# Nanobody variants against PqqD

The site on coenzyme PQQ synthesis protein D (PqqD) from Bacillota poses a mixed chemical problem. Its strands, helices and loops place hydrophobic side chains among amides and charges, so a binder must cover nonpolar surface without leaving polar groups buried and unpaired. All structures and binding effects described here are computed, and only experiments could confirm them.

Target sequence: MKIKNGFAKRKIADSNIVVPVGRATNDFNGMITLNDSGSFFWDCLTHETTIDKVVEKVISEYDIDTETAKRDIEKFIKMLEDNNLLEK

Starting nanobody (VHH): EVQLVESGGGVVQPGGSLRLSCAASGFTISSYSMYWYRQAAGIERELIASIDKGGTIKYADSVKGRFTISRDNSENTMYLQMNSLRAEDTGLYYCVKGTAVPYFNATVLDIDHWGQGTLVTVSS

The predicted pose of the binder on its target:
Amino acid sequence: MKIKNGFAKRKIADSNIVVPVGRATNDFNGMITLNDSGSFFWDCLTHETTIDKVVEKVISEYDIDTETAKRDIEKFIKMLEDNNLLEK
Amino acid sequence: EVQLVESGGGVVQPGGSLRLSCAASGFTISSYSMYWYRQAAGIERELIASIDKGGTIKYADSVKGRFTISRDNSENTMYLQMNSLRAEDTGLYYCVKGTAVPYFNATVLDIDHWGQGTLVTVSS
């Protein structure tokens, strides 16, 4: 799985803002504000990967257990699915 | 039918002030998140101010302290008071209707409707 192409992420003040560019504007008419963990998850999903690989990256970066990391990643993936942002 | 009509744009000198209005029809402005965007020539649209249905206001750092968003629910109208204007504030200003969906580590703004825009020019 990975995030669809055509999104730009920019850091503005304390927030990470994602907007569609080019053809992605046909698929998504809006923007996404990400906190720090959301931005990290976004970066993990910009290339083809799996939930298990993302969990490994998260627990290496944050002091949380595997179950918590998996649940949080699944919530993020649901956000991507709800907004048609995910390639499976 | 949803309509957003911006007005109040014009030409001002640096340091000047303008008040933009956005008259809404086809929906109740207080029931939605409302936004001001601007676009300079050759640049992507920039979110500059927001007011959600609960009254929470946010500003981009580039305008914080100089611009004030407000709304008048009895007139179904949103306003942007712009003070201490600078040349970089020049652009087309849009009123925007959207729905913000909160998630644990993200907020997704789904934009429902854009206004036609009102031009602001800040020049000597």

Numbering runs sequentially along each chain and follows no antibody scheme. Every substitution is made in the nanobody, and each variant is built on and compared with the incumbent, the best design so far.

(1) Changing threonine 107 to tryptophan in CDR3 is predicted to be harmful. A bulky indole replaces a small polar group, but neither the start nor the variant is placed reliably on the target, so contacts offer no explanation.

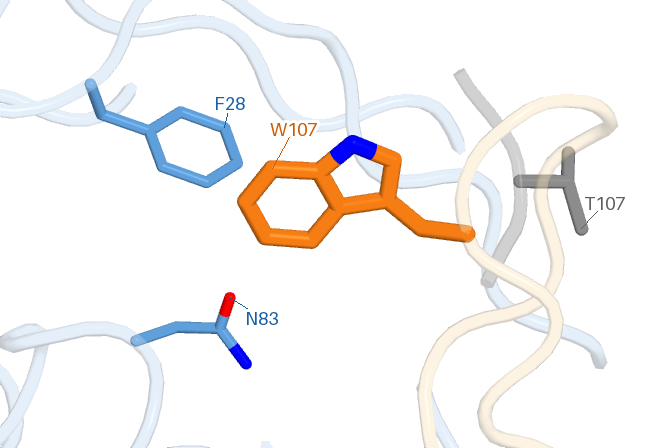
Threonine 107 (gray) to tryptophan (orange), with the old binder laid onto the new pose beside target Phe28 and Asn83 (blue). Each close-up shows one of several predicted models, with close polar atoms joined by dashes; the text goes by what most predictions agree on, which may be fewer bonds.

(2) Phenylalanine 104 to isoleucine, asparagine 105 to aspartate and isoleucine 111 to leucine are together predicted to diminish binding. CDR3 loses a ring and gains a negative charge, and its position on the target stays uncertain.

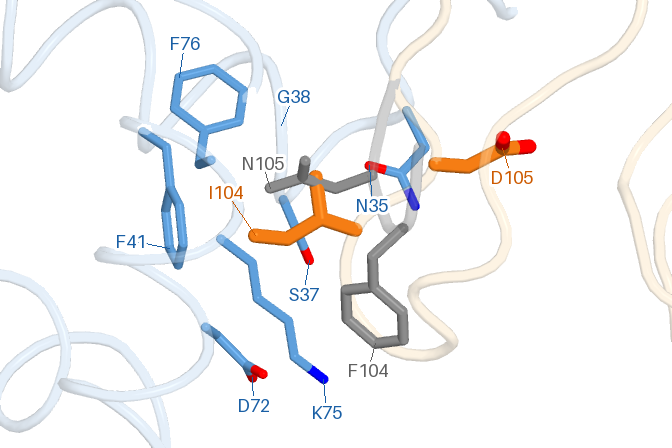
Asparagine 105 to aspartate and phenylalanine 104 to isoleucine, with target Asn35, Phe41 and Asp72.

(3) With threonine 107 to serine, valine 108 to glutamate and leucine 109 to tyrosine, the variant is inferior by the score. Charging a hydrophobic CDR3 position may be costly, though no dependable structure supports that inference.

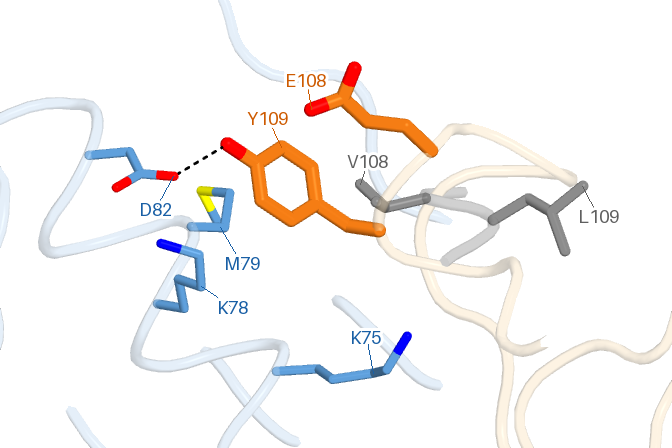
Leucine 109 to tyrosine and valine 108 to glutamate, with the old binder superposed near target Lys75, Lys78 and Met79.

(4) Tyrosine 103 to leucine, asparagine 105 to serine and leucine 109 to glutamate give a nanobody predicted to bind worse. Again an acid replaces a hydrophobic CDR3 residue, but the binding mode is unresolved and the cause unknown.

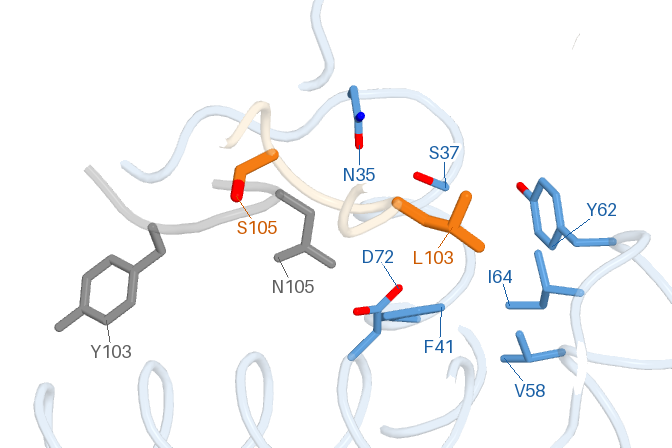
Asparagine 105 to serine and tyrosine 103 to leucine, with target Asn35, Phe41 and Tyr62.

(5) Combining asparagine 105 to glutamine, threonine 107 to phenylalanine and isoleucine 111 to serine is predicted to be damaging. Redistributing bulk along CDR3 yields no trustworthy complex, and the start remains the incumbent.

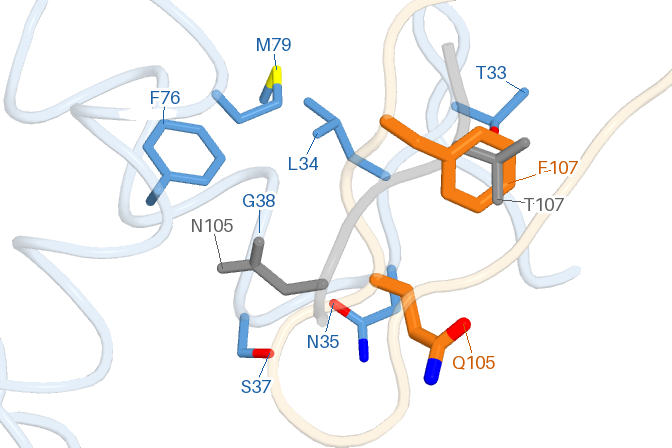
Asparagine 105 to glutamine and threonine 107 to phenylalanine, with target Thr33, Asn35 and Phe76.

(6) Lysine 58 to leucine in CDR2, with valine 101 to arginine and leucine 109 to isoleucine in CDR3, is predicted to boost binding greatly. A well-defined complex emerges. Ile109 lies against target Met31 and hydrogen-bonds to it backbone to backbone, as neighboring strands do in a sheet. Arg101 donates a hydrogen bond to target Asn83, while Leu58 only grazes target Ile12, Ala13, Ser15 and Ile17. This comparison cannot apportion the gain, and all three substitutions enter the new incumbent.

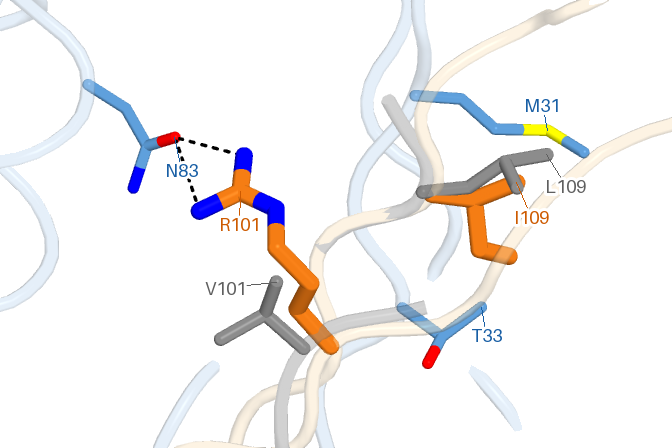
Leucine 109 to isoleucine and valine 101 to arginine, with target Met31, Thr33 and Asn83.

(7) Phenylalanine 104 to arginine is predicted to be tolerated, with no clear gain. The ring rests on target Asp72 and Lys75. Arginine forms a salt bridge with that aspartate but brings positive charge near the lysine, and binder Tyr103 loses its hydrogen bond to target Asp82. These effects plausibly cancel, and phenylalanine stays.

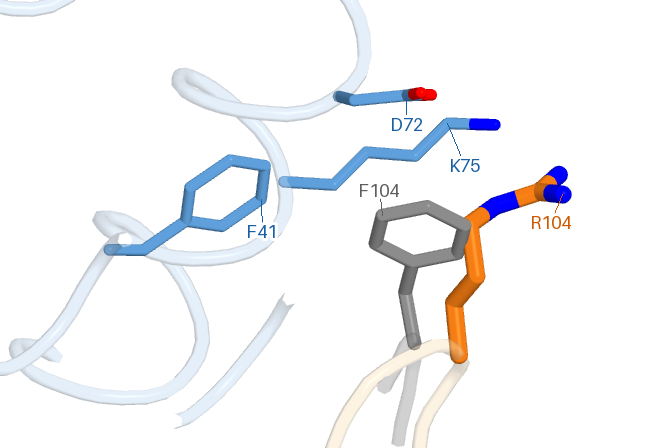
Phenylalanine 104 to arginine, with target Phe41, Asp72 and Lys75.

(8) Arginine 101 to serine is predicted to diminish binding. The hydrogen bond to target Asn83 disappears, and serine makes no lasting contact, presumably because it is too short. Framework Glu44 also loses its bond to the backbone of target Gly22. Arginine is retained.

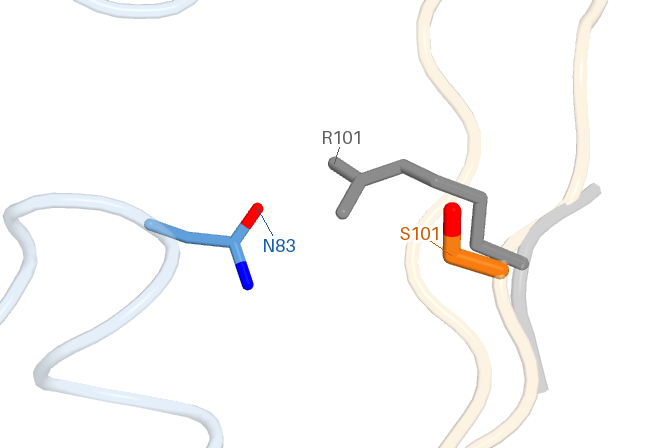
Arginine 101 to serine, with target Asn83.

(9) The variant carrying arginine 101 to lysine, asparagine 105 to threonine and threonine 107 to serine is inferior by the score. Lys101 still bonds to target Asn83, and positions 105 and 107 keep their backbone pairing with target Asn35 and Thr33. Thr105, however, lacks the asparagine's hydrogen bond to target Ser37 and its contact with target Gly38 and Phe76. Binder Glu44 and Ile111 also give up bonds to target Gly22 and Asn29, respectively. Any of these losses could contribute, and the incumbent stands.

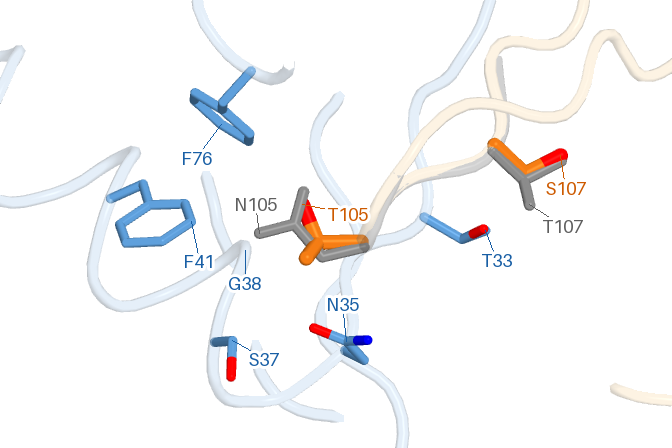
Asparagine 105 to threonine and threonine 107 to serine, with target Thr33, Asn35 and Ser37.

(10) Tyrosine 35 to arginine in CDR1, with asparagine 105 to tryptophan and isoleucine 111 to valine, is predicted to be severely damaging. Arg35 meets target Gly30 in place of Met31, and Val111 loses the backbone bonding to target Asn29. Trp105 spreads across target Phe41, Asp72, Lys75, Phe76 and Met79. The nanobody shifts, gaining contacts outside CDR3 while Tyr103 loses its bond to target Asp82 and Phe104 leaves target Asp72. The added contacts apparently fail to repay the disruption, and the variant is dropped.

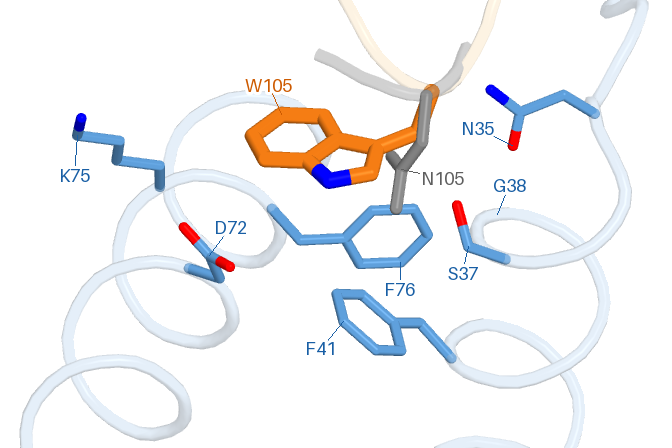
Asparagine 105 to tryptophan, with target Phe41, Asp72, Lys75 and Phe76.

(11) Asparagine 105 to glycine, isoleucine 109 to leucine and isoleucine 111 to phenylalanine are jointly predicted to be advantageous. Gly105 gives up the side-chain contacts but stays paired with the backbone of target Asn35, and Leu109 holds target Met31 as before. Phe111 preserves the contacts with target Asn29 and Gly30 and extends onto Met31, whose flexible thioether suits aromatic neighbors. Elsewhere, Phe104 reaches target Phe41, Ala106 meets target Met79, and framework Trp114 bonds to target Asn29. Glycine may let the loop settle closer, although its effect is not isolated. All three substitutions are carried forward.

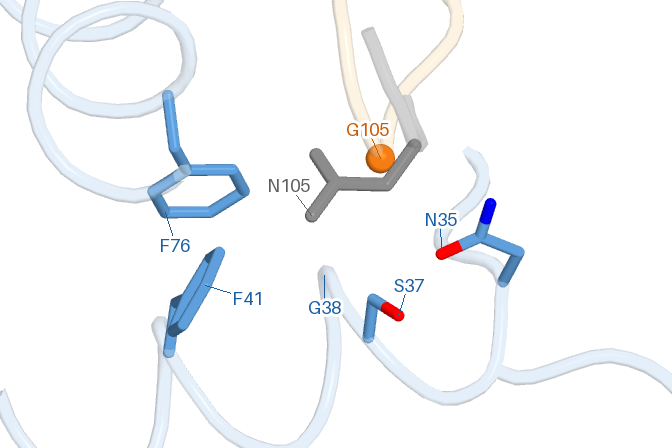
Asparagine 105 to glycine, with target Asn35, Ser37, Gly38 and Phe76.

(12) With arginine 101 to histidine, glycine 105 to leucine and alanine 106 to tyrosine, the nanobody is predicted to bind far worse. The old residues engage target Asn83, Asn35 and Met79, respectively, whereas the variant has no reliable placement. Crowding at 105 and 106 is a possible cause, as is shorter reach at 101.

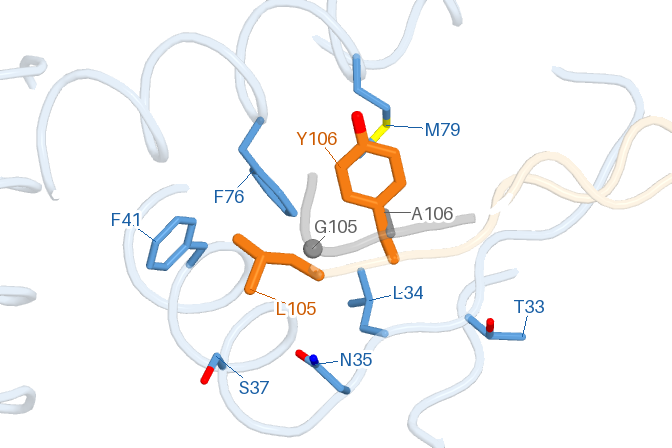
Glycine 105 to leucine and alanine 106 to tyrosine, with target Asn35, Phe76 and Met79.

(13) Tyrosine 35 to phenylalanine, tyrosine 103 to tryptophan and threonine 107 to valine are predicted to be harmless but no help. Phe35 still covers target Met31 and Val107 still pairs with target Thr33, suggesting that neither lost hydroxyl is essential. Trp103 keeps touching target Met79 and Asp82 and trades the hydrogen bond to that aspartate for contact with target Lys78, while Ala106 leaves the methionine. The incumbent is unchanged.

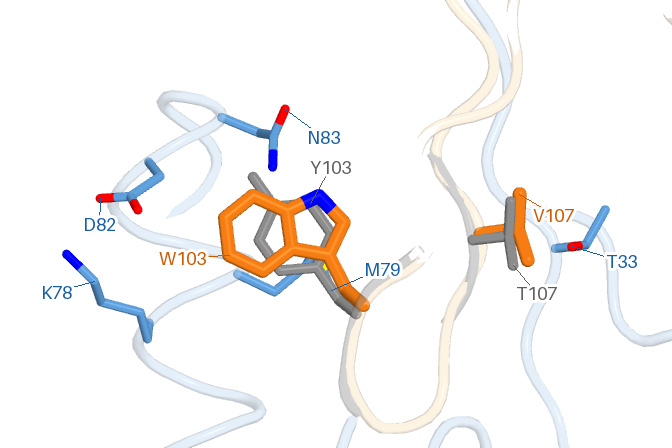
Tyrosine 103 to tryptophan and threonine 107 to valine, with target Thr33, Lys78, Met79 and Asp82.

(14) Phenylalanine 104 to alanine, threonine 107 to phenylalanine and phenylalanine 111 to leucine are predicted to be very harmful. They remove the rings lying against target Phe41 and Met31 and add bulk opposite target Thr33. The resulting complex is too uncertain to show which change matters most.

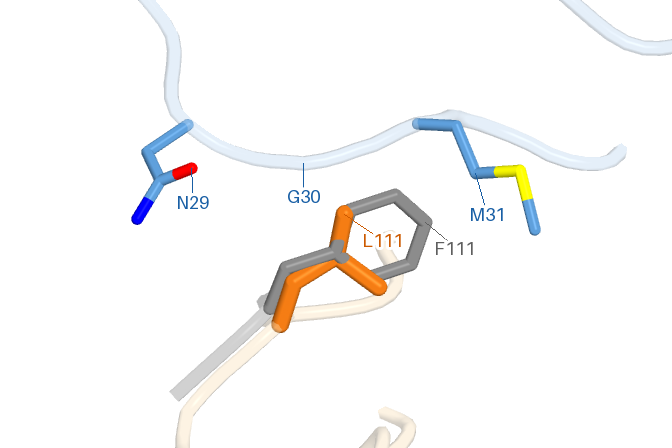
Phenylalanine 111 to leucine, with target Asn29, Gly30 and Met31.

(15) The combination of tyrosine 35 to proline, glycine 105 to isoleucine and alanine 106 to aspartate is far inferior by the score. No credible binding mode remains, so explanations are tentative. Proline removes a ring from target Met31 and may distort the nanobody, isoleucine may hinder pairing with target Asn35, and aspartate puts charge where alanine meets the nonpolar target Met79.

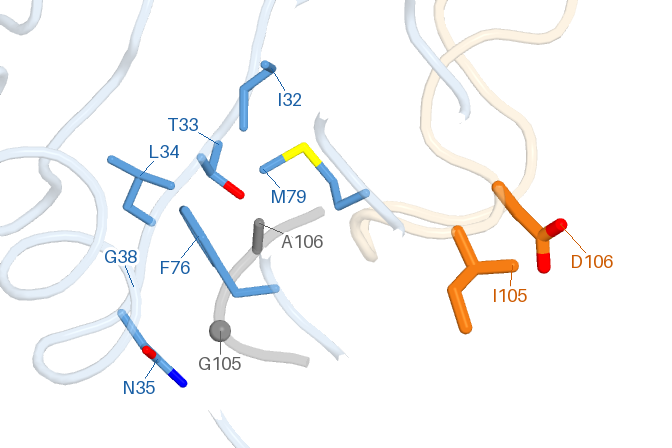
Glycine 105 to isoleucine and alanine 106 to aspartate, laid onto the earlier design's pose near target Asn35, Phe76 and Met79.

(16) Leucine 109 to valine is predicted to be helpful. Both residues pair with the backbone of target Met31 and nestle against it, so the contacts do not explain the gain. One possibility is that valine, compact and inclined toward strand geometry, steadies this segment. The variant becomes the incumbent.

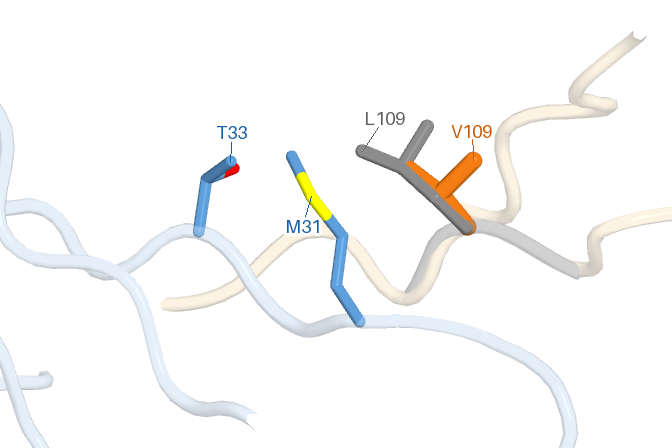
Leucine 109 to valine, with target Met31 and Thr33.

(17) Leucine 58 to lysine, tyrosine 103 to serine and threonine 107 to isoleucine are predicted to diminish binding sharply. Lys58 engages target Ile12 and Ala13 more fully than leucine and bonds to target Ser15, while Ile107 stays paired with target Thr33. Ser103 still touches target Met79 but loses target Asp82 entirely, and Ala106 leaves the methionine. Because the tolerated Trp103 variant also lacks the hydrogen bond at 103 and the Ala106 contact, the missing ring is a likelier cause, though it is not isolated.

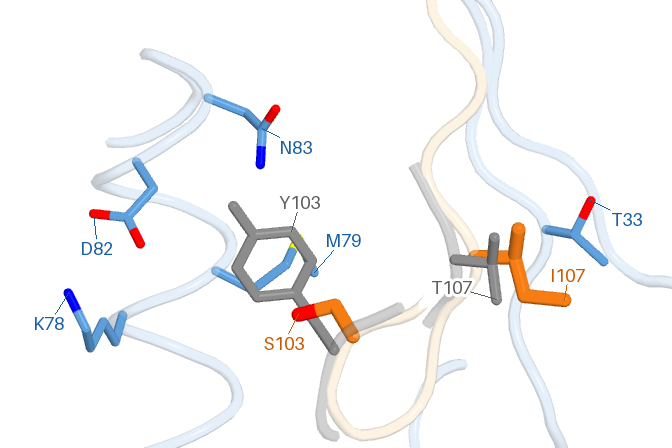
Tyrosine 103 to serine and threonine 107 to isoleucine, with target Thr33, Met79 and Asp82.

The best design overall is variant 16, which is predicted to bind far better than the start and differs from it by Leu58, Arg101, Gly105, Val109 and Phe111.

Final sequence: EVQLVESGGGVVQPGGSLRLSCAASGFTISSYSMYWYRQAAGIERELIASIDKGGTILYADSVKGRFTISRDNSENTMYLQMNSLRAEDTGLYYCVKGTARPYFGATVVDFDHWGQGTLVTVSS

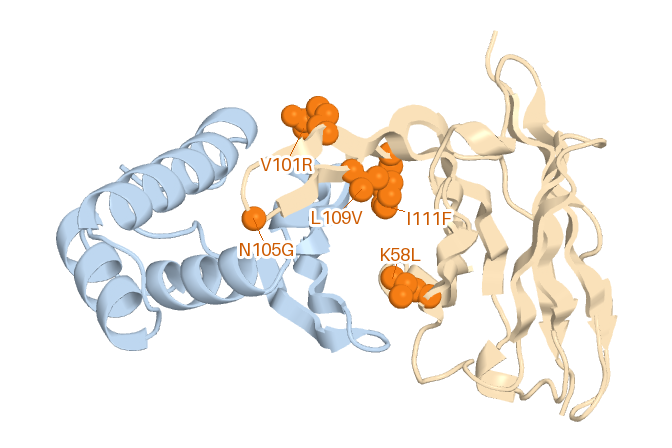
The final complex, with the target pale blue, the nanobody pale orange and side chains that differ from the start as orange spheres.

The predictions favor a CDR3 that runs alongside the target as an added strand, with binder positions 105, 107, 109 and 111 pairing with the backbone of target Asn35, Thr33, Met31 and Asn29. Around target Met31, they favor valine at 109 and aromatic rings at 35 and 111. Against the helices, they favor an aromatic residue at 103 and a long hydrogen-bond donor, Arg101, for target Asn83. Position 104 accepts phenylalanine or arginine, while small Ala106 and nonpolar Val108 cover target Met79. Framework Glu44 and Trp114 add hydrogen bonds.

Changes to avoid, judged mostly from combined substitutions, are serine at 101 or 103, bulk at 105 or 106, aromatic rings at 107, acids at 105, 106, 108 or 109, and loss of the ring at 35.